The target is an SHSP domain-containing protein from Phycisphaerales.

Target sequence: MNVKTDTNPTSPMELNSPDDPMGKGGCSSGPGGRWQWRGGDFSPNDSWEPTINVYQMARRIEVCIDISGMDVNKIDLQVQSGSLVVRGVRLAPDPRRTDEETCKLVSMEIEHGPFCKQVPIPEPIEMYRVMTRYADGYLWVTLPLRSHG

Starting binder sequence: MAKYTISRLIFRFSNGSILTVTARYNKETGIIYIRVYDENGKLLSFKSYRVSPNEDYYEVSIKLREKALKKVLRELGLEGLKPIISIEIEEA

Backbone model:
């Protein structure tokens, strides 16, 4: 039983929706952020990407991705020659503690919804030495450089 | 030792081969375990190492992964192929 499972919807099953043939690799959009208008088939320009820093150090590249408010267990990473792809979802923050509280949104600057971010990696890396760590809302991806090319 | 885990790396090679590497750390014993599986879940390699307090957990984990993979890659003829790596992150 080799269920390489993520239980995350990876949504080729969106074929039941109105024929979006978006099966491209990398960061092809699946159907948009589910936080929109709850009507379901909203396709706005409001997709988003988390902010990142990329550090080149003497023997490695470190990528720091701000995933605050997200469950790191639901972040998907893919490393390939020349790039790192990060996918996930940030649920909109909600201050209500009960369904009975009312809430008016006055200002919204925290981006949310599904995202896919492609990060170019311009140097050759040691693919078998890639490592991740998570602390304080930051996901760190370590990409050791190939020595003595 | 809390939140530093790659628990599964899935290596997909251009010839269709798939290898899965898992890493687990037992906080009570200080032992890292690395397992390598084929696409059917058969265990191909197993390595473990007790991390001393003065060692860098990160470097130890990488070296142990390399040891666990070395013979497998050679025996399967994968050393010259460039994989795509999917990483599934888990926290204890």
């Amino acid at each position: 039983m080799n269920v390489k499972t993520d239980t995350n919807p990876t949504s080729p099953m969106e074929l039941n929706s109105p024929d979006d043939p978006m099966g491209k690799g990398g960061c092809s959009s699946g159907p948009g952020g589910r936080w929109q208008w709850r009507g379901g088939d909203f396709s706005p320009n409001d997709s988003w990407e988390p902010t990142i820093n990329v550090y080149q150090m003497a023997r490695r590249i470190e990528v720091c991705i701000d995933i605050s408010g997200m469950d790191v267990n639901k972040i998907d990473l893919q490393v390939q020659s020349g790039s790192l792809v990060v996918r996930g979802v940030r649920l909109a923050p909600d201050p209500r503690r009960t369904d009975e509280e009312t809430c008016k949104l006055v200002s919204m600057e925290i981006e949310h919804g599904p995202f896919c971010k492609q990060v170019p990696i311009p140097e050759p890396i040691e693919m078998y030495r890639v490592m991740t760590r998570y602390a304080d809302g930051y996901l760190w991806v370590t990409l050791p450089l190939r020595s003595h090319g | 030792m809390a939140k530093y885990t790659i628990s599964r790396l899935i290596f997909r090679f251009s010839n269709g081969s798939i290898l899965t590497v898992t890493a687990r750390y037992n906080k009570e014993t200080g032992i890292i375990y690395i397992r390598v599986y084929d696409e059917n879940g058969k265990l191909l390699s197993f390595k473990s190492y007790r991390v001393s307090p003065n060692e860098d957990y990160y470097e130890v984990s990488i070296k142990l992964r390399e040891k666990a993979l070395k013979k497998v890659l050679r025996e399967l003829g994968l050393e010259g192929l460039k994989p795509i790596i999917s990483i599934e992150i888990e926290e204890a």

Every structure and every outcome below is computed: a model scored each predicted interface, and nothing was measured in a laboratory.

## Mutant 1: Glu88Gln, Glu90Lys, Ala92Gln

The starting binder is the first baseline. Glu88 and Glu90 sit on its last strand, strand 5, and Ala92 in the loop that ends the chain. Only Glu90 meets the target, grazing Asn73. With all three swaps, the mutant is neither a better nor a poorer predicted binder, so the baseline stays. Lys90 now rests against Asn73, but the binder shifts and its Ile89 loses Leu77. Perhaps the gain and the loss offset each other.

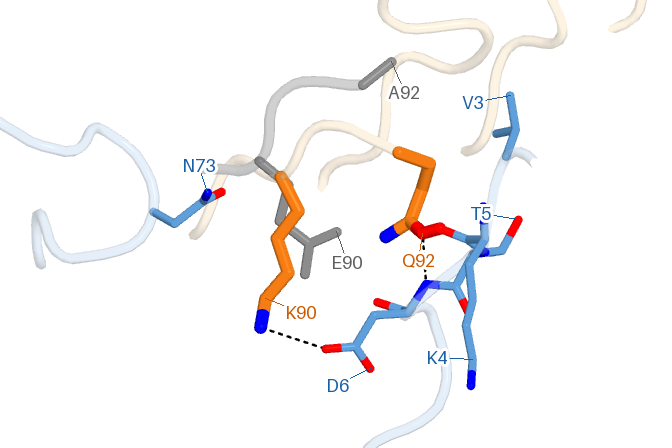
Close-up of Glu90Lys and Ala92Gln near target residues Val3, Lys4, Thr5, Asp6 and Asn73, with the old side chains gray, the new ones orange and the target's residues blue. Only one of the repeated predictions is pictured each time, with dashes for its possible hydrogen bonds; the discussion ignores those that don't recur across predictions.

## Mutant 2: Tyr58Phe, Ile87Leu

Tyr58, on helix 1, leans on the target's Met131. Ile87, on strand 5, pairs with Leu77 backbone to backbone and covers its side chain. This mutant is a far poorer predicted binder, and the baseline is kept. Both new residues hold the old contacts, and Leu87 adds Thr132. Nearby, however, binder Ile84 loses Gln80, and Ile89 loses Val72 and Leu77. Leucine's different branching may disturb these neighbors, though Tyr58Phe could share the blame.

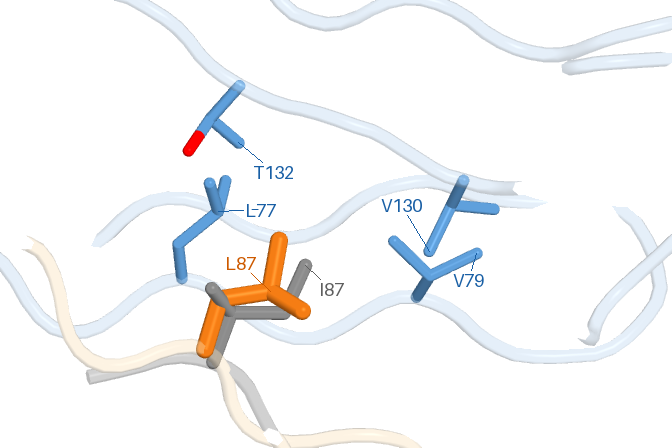
Close-up of Ile87Leu beside target residues Leu77, Val79, Val130 and Thr132.

## Mutant 3: Lys3Glu, Tyr4Phe, Arg12Met

Lys3 lies in the loop before strand 1 and forms a backbone-to-backbone hydrogen bond with the target's Tyr134. On strand 1, Tyr4 brushes Arg133, while Arg12 has no steady contact. As a predicted binder, the mutant roughly equals the baseline, which remains in place. Glu3 and Phe4 lose their contacts, and Met12 just reaches Gln78. The binder shifts: Lys70 gains Tyr128, Ile87 gains Val130 and Ile89 gains Ile75, while Pro83 leaves Tyr128. These new greasy contacts may make up for the lost ones.

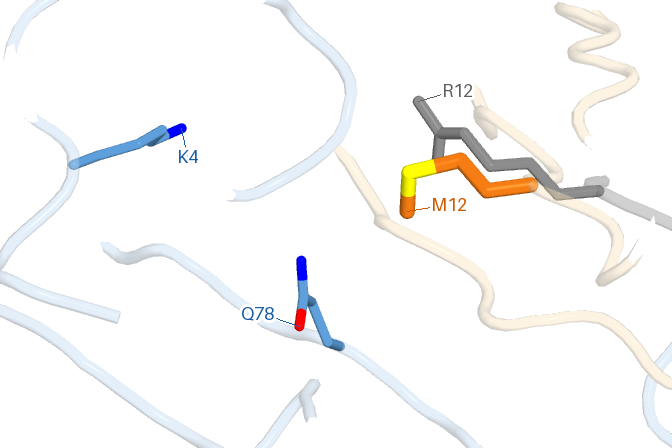
Close-up of Arg12Met with target residues Lys4 and Gln78.

## Mutant 4: Lys3Leu, Phe13Arg, Arg65Tyr

Lys3 again supplies its backbone bond to Tyr134, and Phe13, on strand 1, skims Tyr128. Arg65, on helix 1, uses its side chain to hydrogen-bond to the backbone of the target's Tyr128 and Val130. The three swaps together make a far poorer predicted binder; the baseline is unchanged. The model finds no trustworthy placement, so there are no new contacts to read. One plausible factor is that tyrosine lacks arginine's charge and its several hydrogen-bonding groups.

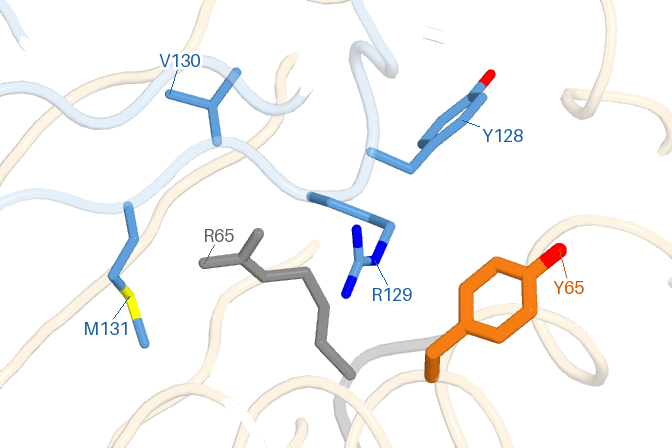
Close-up of Arg65Tyr, laid onto the earlier design's pose, with target residues Tyr128, Arg129, Val130 and Met131.

## Mutant 5: Ile84Arg, Ile89Gln

Both residues are on strand 5. Ile84 lies against the target's Gln78 and Gln80, and Ile89 against Val72, Leu77 and Leu139. The result is a poorer predicted binder, and the baseline carries on. Arg84 keeps only Gln80. Gln89 keeps Val72, gains Thr132 and Arg133, and hydrogen-bonds to Thr132, but gives up both leucines as the binder shifts. A polar side chain probably suits that greasy pocket less well than isoleucine.

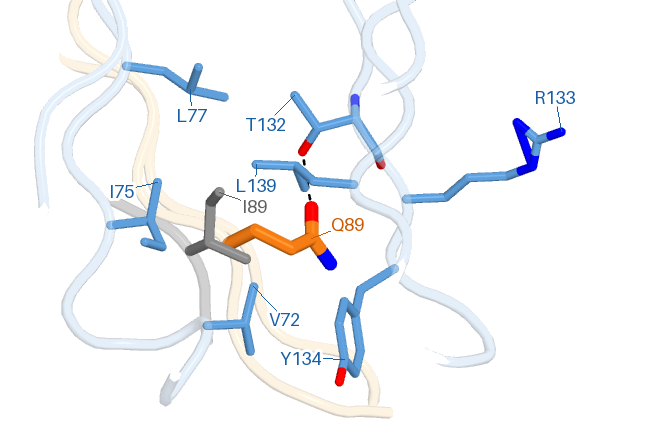
Close-up of Ile89Gln among target residues Val72, Ile75, Leu77, Thr132, Arg133, Tyr134 and Leu139.

## Mutant 6: Glu39Ala, Glu66Ala, Glu90Asp

Glu39, in a loop, has no steady contact, and Glu90 grazes Asn73. Glu66, on helix 1, lies along the target's Arg129 and forms a salt bridge with it, a pairing of opposite charges. With these swaps the mutant becomes a far poorer predicted binder, so the baseline holds. Ala66 touches Tyr128 but no longer Arg129, probably because it is too short. Asp90 still grazes Asn73. Elsewhere, Lys70 gains Tyr128 and Pro83 loses it.

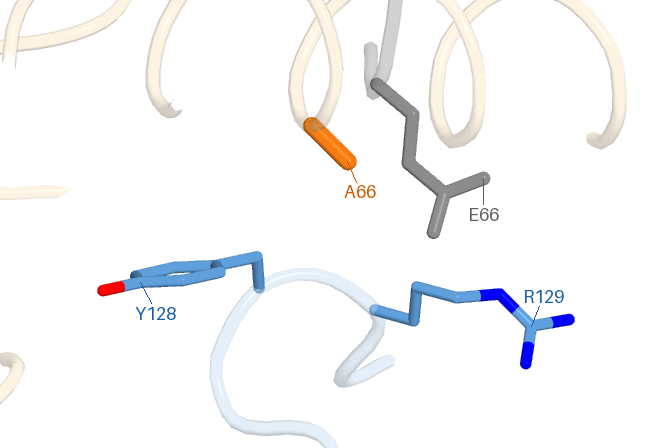
Close-up of Glu66Ala with target residues Tyr128 and Arg129.

## Mutant 7: Tyr58Asn, Arg65Leu, Pro83Phe

Tyr58 leans on Met131, and Arg65 hydrogen-bonds to the backbone of Tyr128 and Val130. Pro83, in the loop before strand 5, rests on Tyr128. Changing all three gives a far poorer predicted binder, and the baseline does not move. Again the model offers no placement it trusts. Leucine's side chain cannot hydrogen-bond, which may well matter at position 65, but the other two swaps could also contribute.

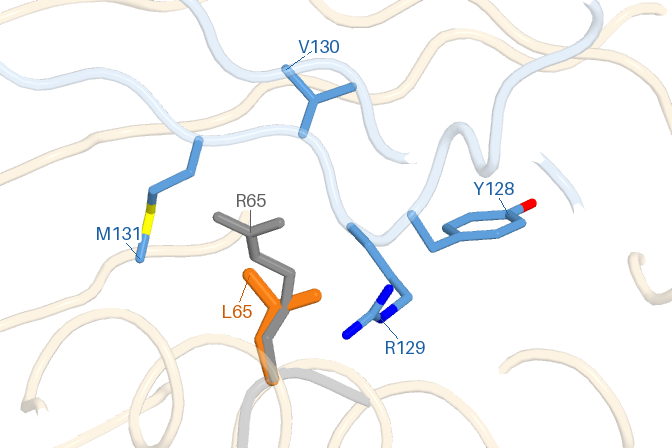
Close-up of Arg65Leu, laid onto the earlier design's pose, with target residues Tyr128, Arg129, Val130 and Met131.

## Mutant 8: Lys3Asn, Leu9Met, Asn40Asp

Lys3 has its backbone bond to Tyr134. Leu9, on strand 1, and Asn40, in a loop, make no steady contact with the target. The mutant is a poorer predicted binder, and the baseline stays put. Asn3 loses the bond to Tyr134, and the other two positions still touch nothing. Lys3Glu lost that same bond in a mutant that matched the baseline, so the contacts don't explain this result.

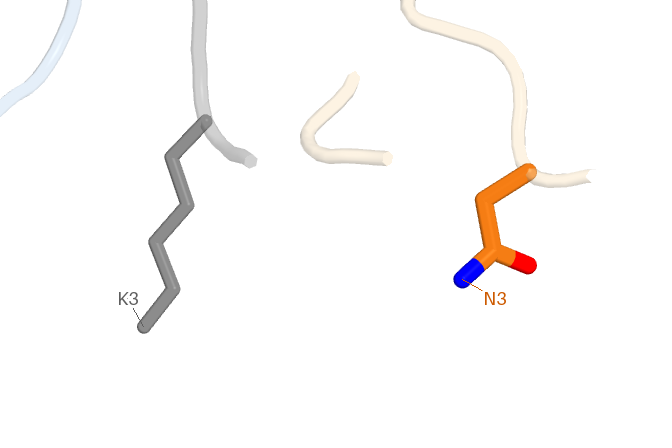
Close-up of Lys3Asn, with no target residue close enough to be drawn.

## Mutant 9: Arg8Lys, Glu66Arg, Glu90Gln

Arg8, on strand 1, has no steady contact, and Glu90 grazes Asn73. Glu66 has its salt bridge with the target's Arg129. Together the swaps yield a far poorer predicted binder; the baseline survives. Arg66 keeps no steady contact, while Gln90 touches Asn73 as lightly as before. The likeliest reason is that two positive charges, the binder's Arg66 and the target's Arg129, repel each other.

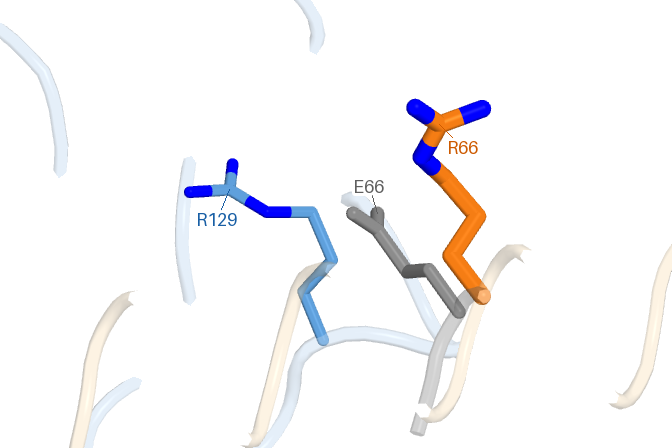
Close-up of Glu66Arg with target residue Arg129.

## Mutant 10: Glu39Asp, Asn40Val

These neighbors share a loop, and neither has a steady contact with the target. The mutant and the baseline are level as predicted binders, and the baseline is retained. Asp39 and Val40 don't touch the target either, which probably explains why so little changes.

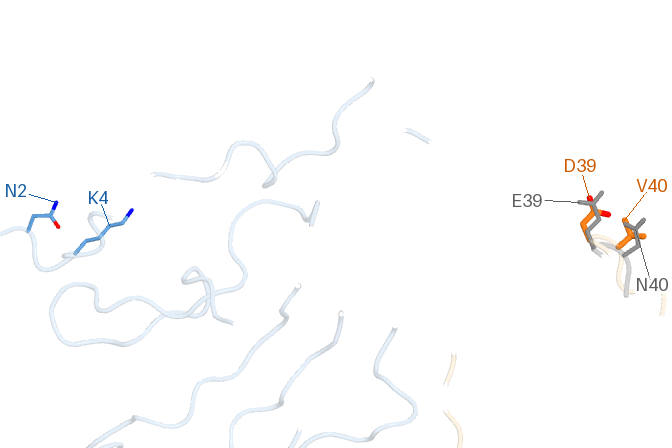
Close-up of Glu39Asp and Asn40Val, with target residues Asn2 and Lys4.

## Mutant 11: Arg8Leu, Glu66His, Glu91Asp

Arg8 has no steady contact, and Glu66 pairs with Arg129. Glu91, near the end of strand 5, rests on the target's Tyr134 and hydrogen-bonds through its own backbone to Asn73. This combination is a far poorer predicted binder, leaving the baseline as it was. His66 lies against Tyr128 and Arg129 without the salt bridge. Asp91 keeps Tyr134 but loses the bond to Asn73, and Ile89 gains Ile75 as the binder shifts. So large a drop isn't clearly explained by these contacts.

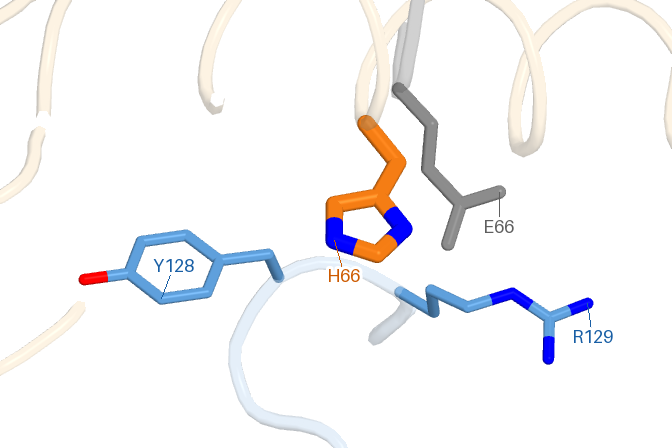
Close-up of Glu66His with target residues Tyr128 and Arg129.

## Mutant 12: Phe11Val, Ile18Met

Phe11, on strand 1, leans on the target's Tyr128. Ile18, on strand 2, has no steady contact. With both swaps the mutant is a better predicted binder, and it becomes the new baseline. Val11 only skims Tyr128, but the binder shifts so that Glu66 and Lys70 reach Tyr128 and Ile84 reaches Met22. The smaller valine may make room for this, though Ile18Met was not tested separately.

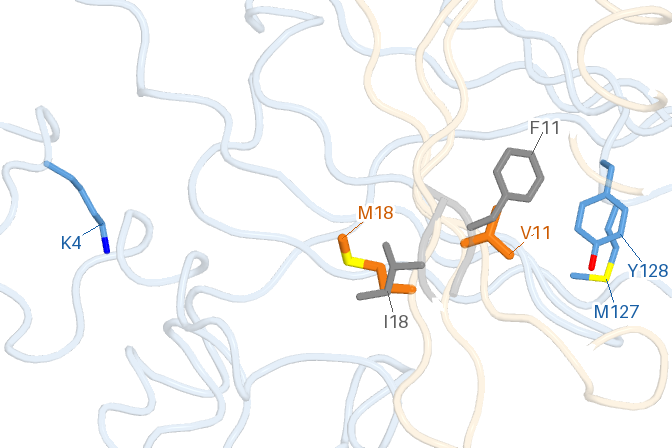
Close-up of Phe11Val and Ile18Met with target residues Lys4, Met127 and Tyr128.

## Mutant 13: Leu9Asn, Ile87Asp

In the new baseline, Leu9 rests on the target's Val130. Ile87 pairs with the backbone of Leu77 and covers Leu77, Val130 and Thr132. The double mutant is a far poorer predicted binder, so the baseline remains. No reliable placement emerges. Both swaps put polar groups where greasy ones sat, and the charge of Asp87 seems especially ill-suited to Leu77 and Val130.

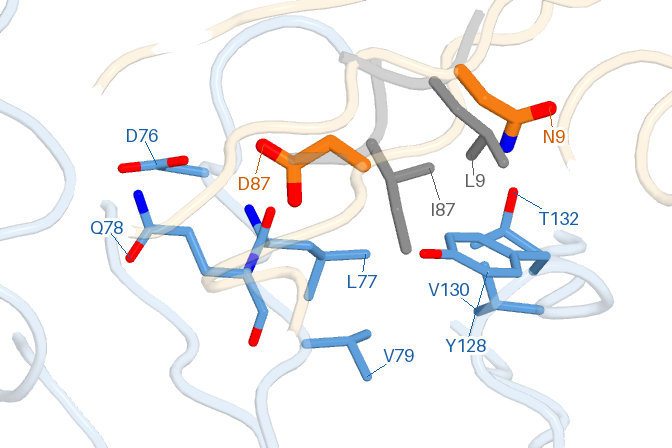
Close-up of Leu9Asn and Ile87Asp, laid onto the earlier design's pose, with target residues Asp76, Leu77, Gln78, Val79, Tyr128, Val130 and Thr132.

## Mutant 14: Lys3Leu, Leu9Glu, Phe13Tyr

Lys3 now only grazes Tyr134, Leu9 rests on Val130, and Phe13 brushes the target's Met22 and Tyr128. The mutant proves a far poorer predicted binder, and the baseline is not replaced. Once more the model gives no dependable placement. A charged Glu9 facing greasy Val130 is a likely contributor, but the swaps can't be told apart.

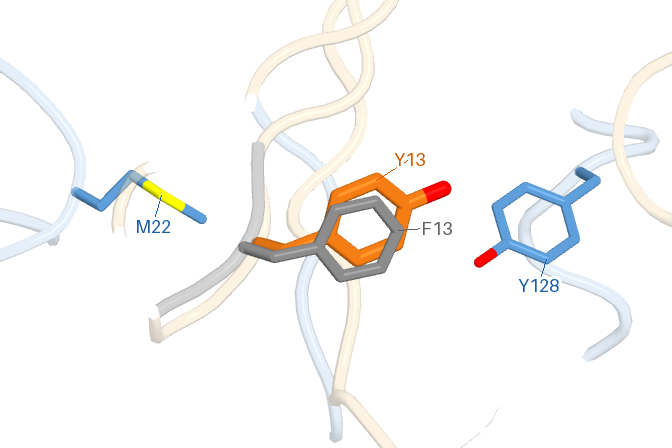
Close-up of Phe13Tyr, laid onto the earlier design's pose, with target residues Met22 and Tyr128.

## Mutant 15: Leu9Val, Glu66Phe, Glu91Arg

Leu9 rests on Val130, and Glu91 grazes Val72 and Asn73. Glu66 lies on Tyr128 and Arg129 and keeps its salt bridge, yet it also sits near the target's Glu126, which has the same negative charge. The triple swap is a far poorer predicted binder; the baseline stands. Phe66 still covers Tyr128 and Arg129, and Arg91 settles on Val72. Ile89 gains Ile75, but Tyr4 loses Arg133 and Lys70 loses Tyr128. Val9 loses Val130, perhaps because it is shorter.

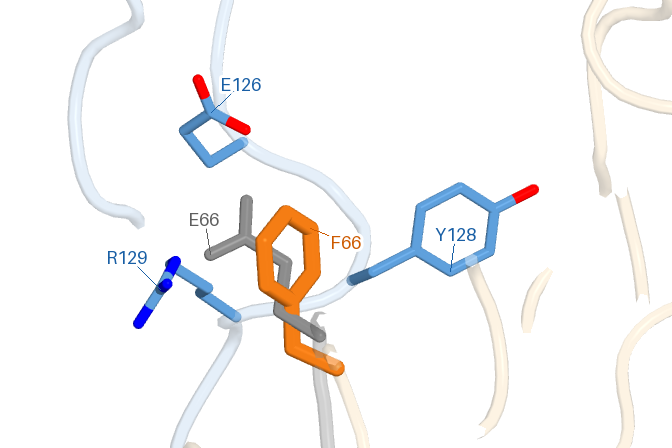
Close-up of Glu66Phe with target residues Glu126, Tyr128 and Arg129.

## Mutant 16: Glu66Val, Ile85Leu

Glu66 has the same mixed surroundings: Arg129 attracts it and Glu126 repels it. Ile85, on strand 5, pairs with the backbone of the target's Val79 and lies on Met127 and Tyr128. This pair of swaps makes a poorer predicted binder, and the baseline persists. Val66 still covers Tyr128 and Arg129, and Leu85 keeps all its contacts. Ile89 gains Ile75, while Tyr4 loses Arg133, Lys70 loses Tyr128 and Ile84 loses Met22. Whether those losses matter is unclear from this mutant alone.

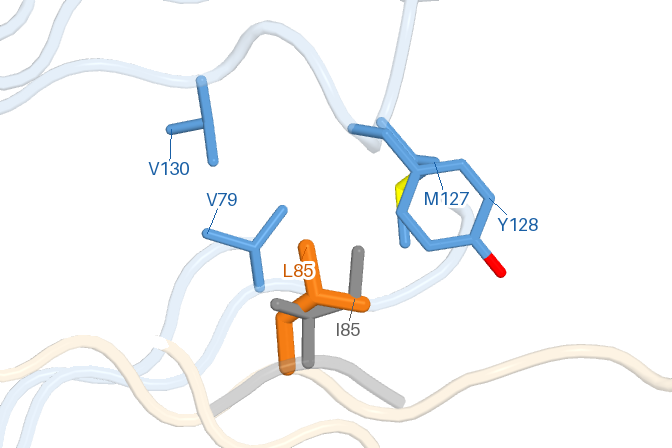
Close-up of Ile85Leu with target residues Val79, Met127, Tyr128 and Val130.

## Mutant 17: Ile62Val, Glu66Val, Glu88Gln

Ile62, on helix 1, rests on the target's Arg129 and Met131. Glu66 lies between attraction and repulsion as before, and Glu88 has no steady contact. The three swaps give a better predicted binder, which becomes the baseline. Val62 and Val66 keep the contacts of the residues they replace, apart from the salt bridge. Tyr4, Lys70 and Ile84 lose the same contacts as in the previous mutant, so those losses need not be costly. Removing the negative charge near Glu126 may help, although no single swap can claim the gain.

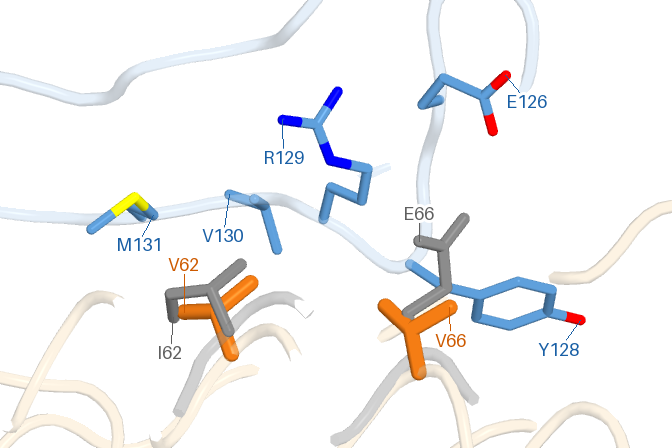
Close-up of Ile62Val and Glu66Val with target residues Glu126, Tyr128, Arg129, Val130 and Met131.

## Mutant 18: Tyr57Trp, Glu91Gln

Tyr57, on helix 1, has no steady contact with the target, and Glu91 grazes Asn73. The mutant is a poorer predicted binder, so the baseline is kept. Trp57 still touches nothing on the target, and Gln91 grazes Val72 as well as Asn73. The contacts give no reason for the decline.

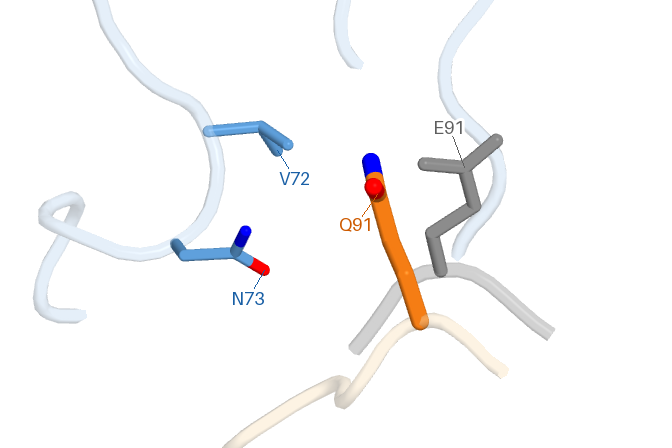
Close-up of Glu91Gln with target residues Val72 and Asn73.

## The best design and what this target wants

The best design is the last baseline, which carries Phe11Val, Ile18Met, Ile62Val, Glu66Val and Glu88Gln. It is a better predicted binder than the starting design.

Final binder sequence: MAKYTISRLIVRFSNGSMLTVTARYNKETGIIYIRVYDENGKLLSFKSYRVSPNEDYYEVSVKLRVKALKKVLRELGLEGLKPIISIQIEEA

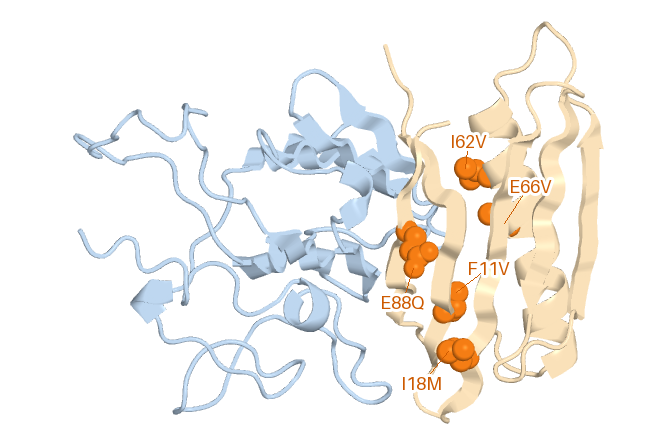
The whole final complex, with the target pale blue, the binder pale orange and the side chains that differ from the start shown as orange spheres.

The predictions favor a binder that covers two stretches of the target: Leu77 to Gln80, and Met127 to Tyr134. Strand 5 lines the first, with Ile85 and Ile87 pairing backbone to backbone with Val79 and Leu77. Greasy, branched side chains look best here. Asp87 and the polar pair Arg84 and Gln89 appear in poorer mutants, and so do the leucines at 85 and 87, always alongside other swaps.

Helix 1 covers the second stretch. Arg65 is worth keeping for its side-chain hydrogen bonds to the backbone of Tyr128 and Val130, and Tyr58 for its place on Met131; both were changed only in far poorer mutants, never alone. Valine works at 62 in the best design. Position 66 needs a side chain that covers Tyr128 and Arg129, but coverage isn't enough: histidine and phenylalanine provide it in far poorer mutants, and valine appears in both a better and a poorer one. Alanine and arginine lose Arg129, and arginine adds a like charge.

On strand 1, a small valine at 11 is favored, with the credit shared with Ile18Met. Leu9 is best left alone, since every mutant that changes it is poorer, though always with other swaps. The backbone bond from position 3 seems dispensable, and the loop at 39 and 40 offers little to gain.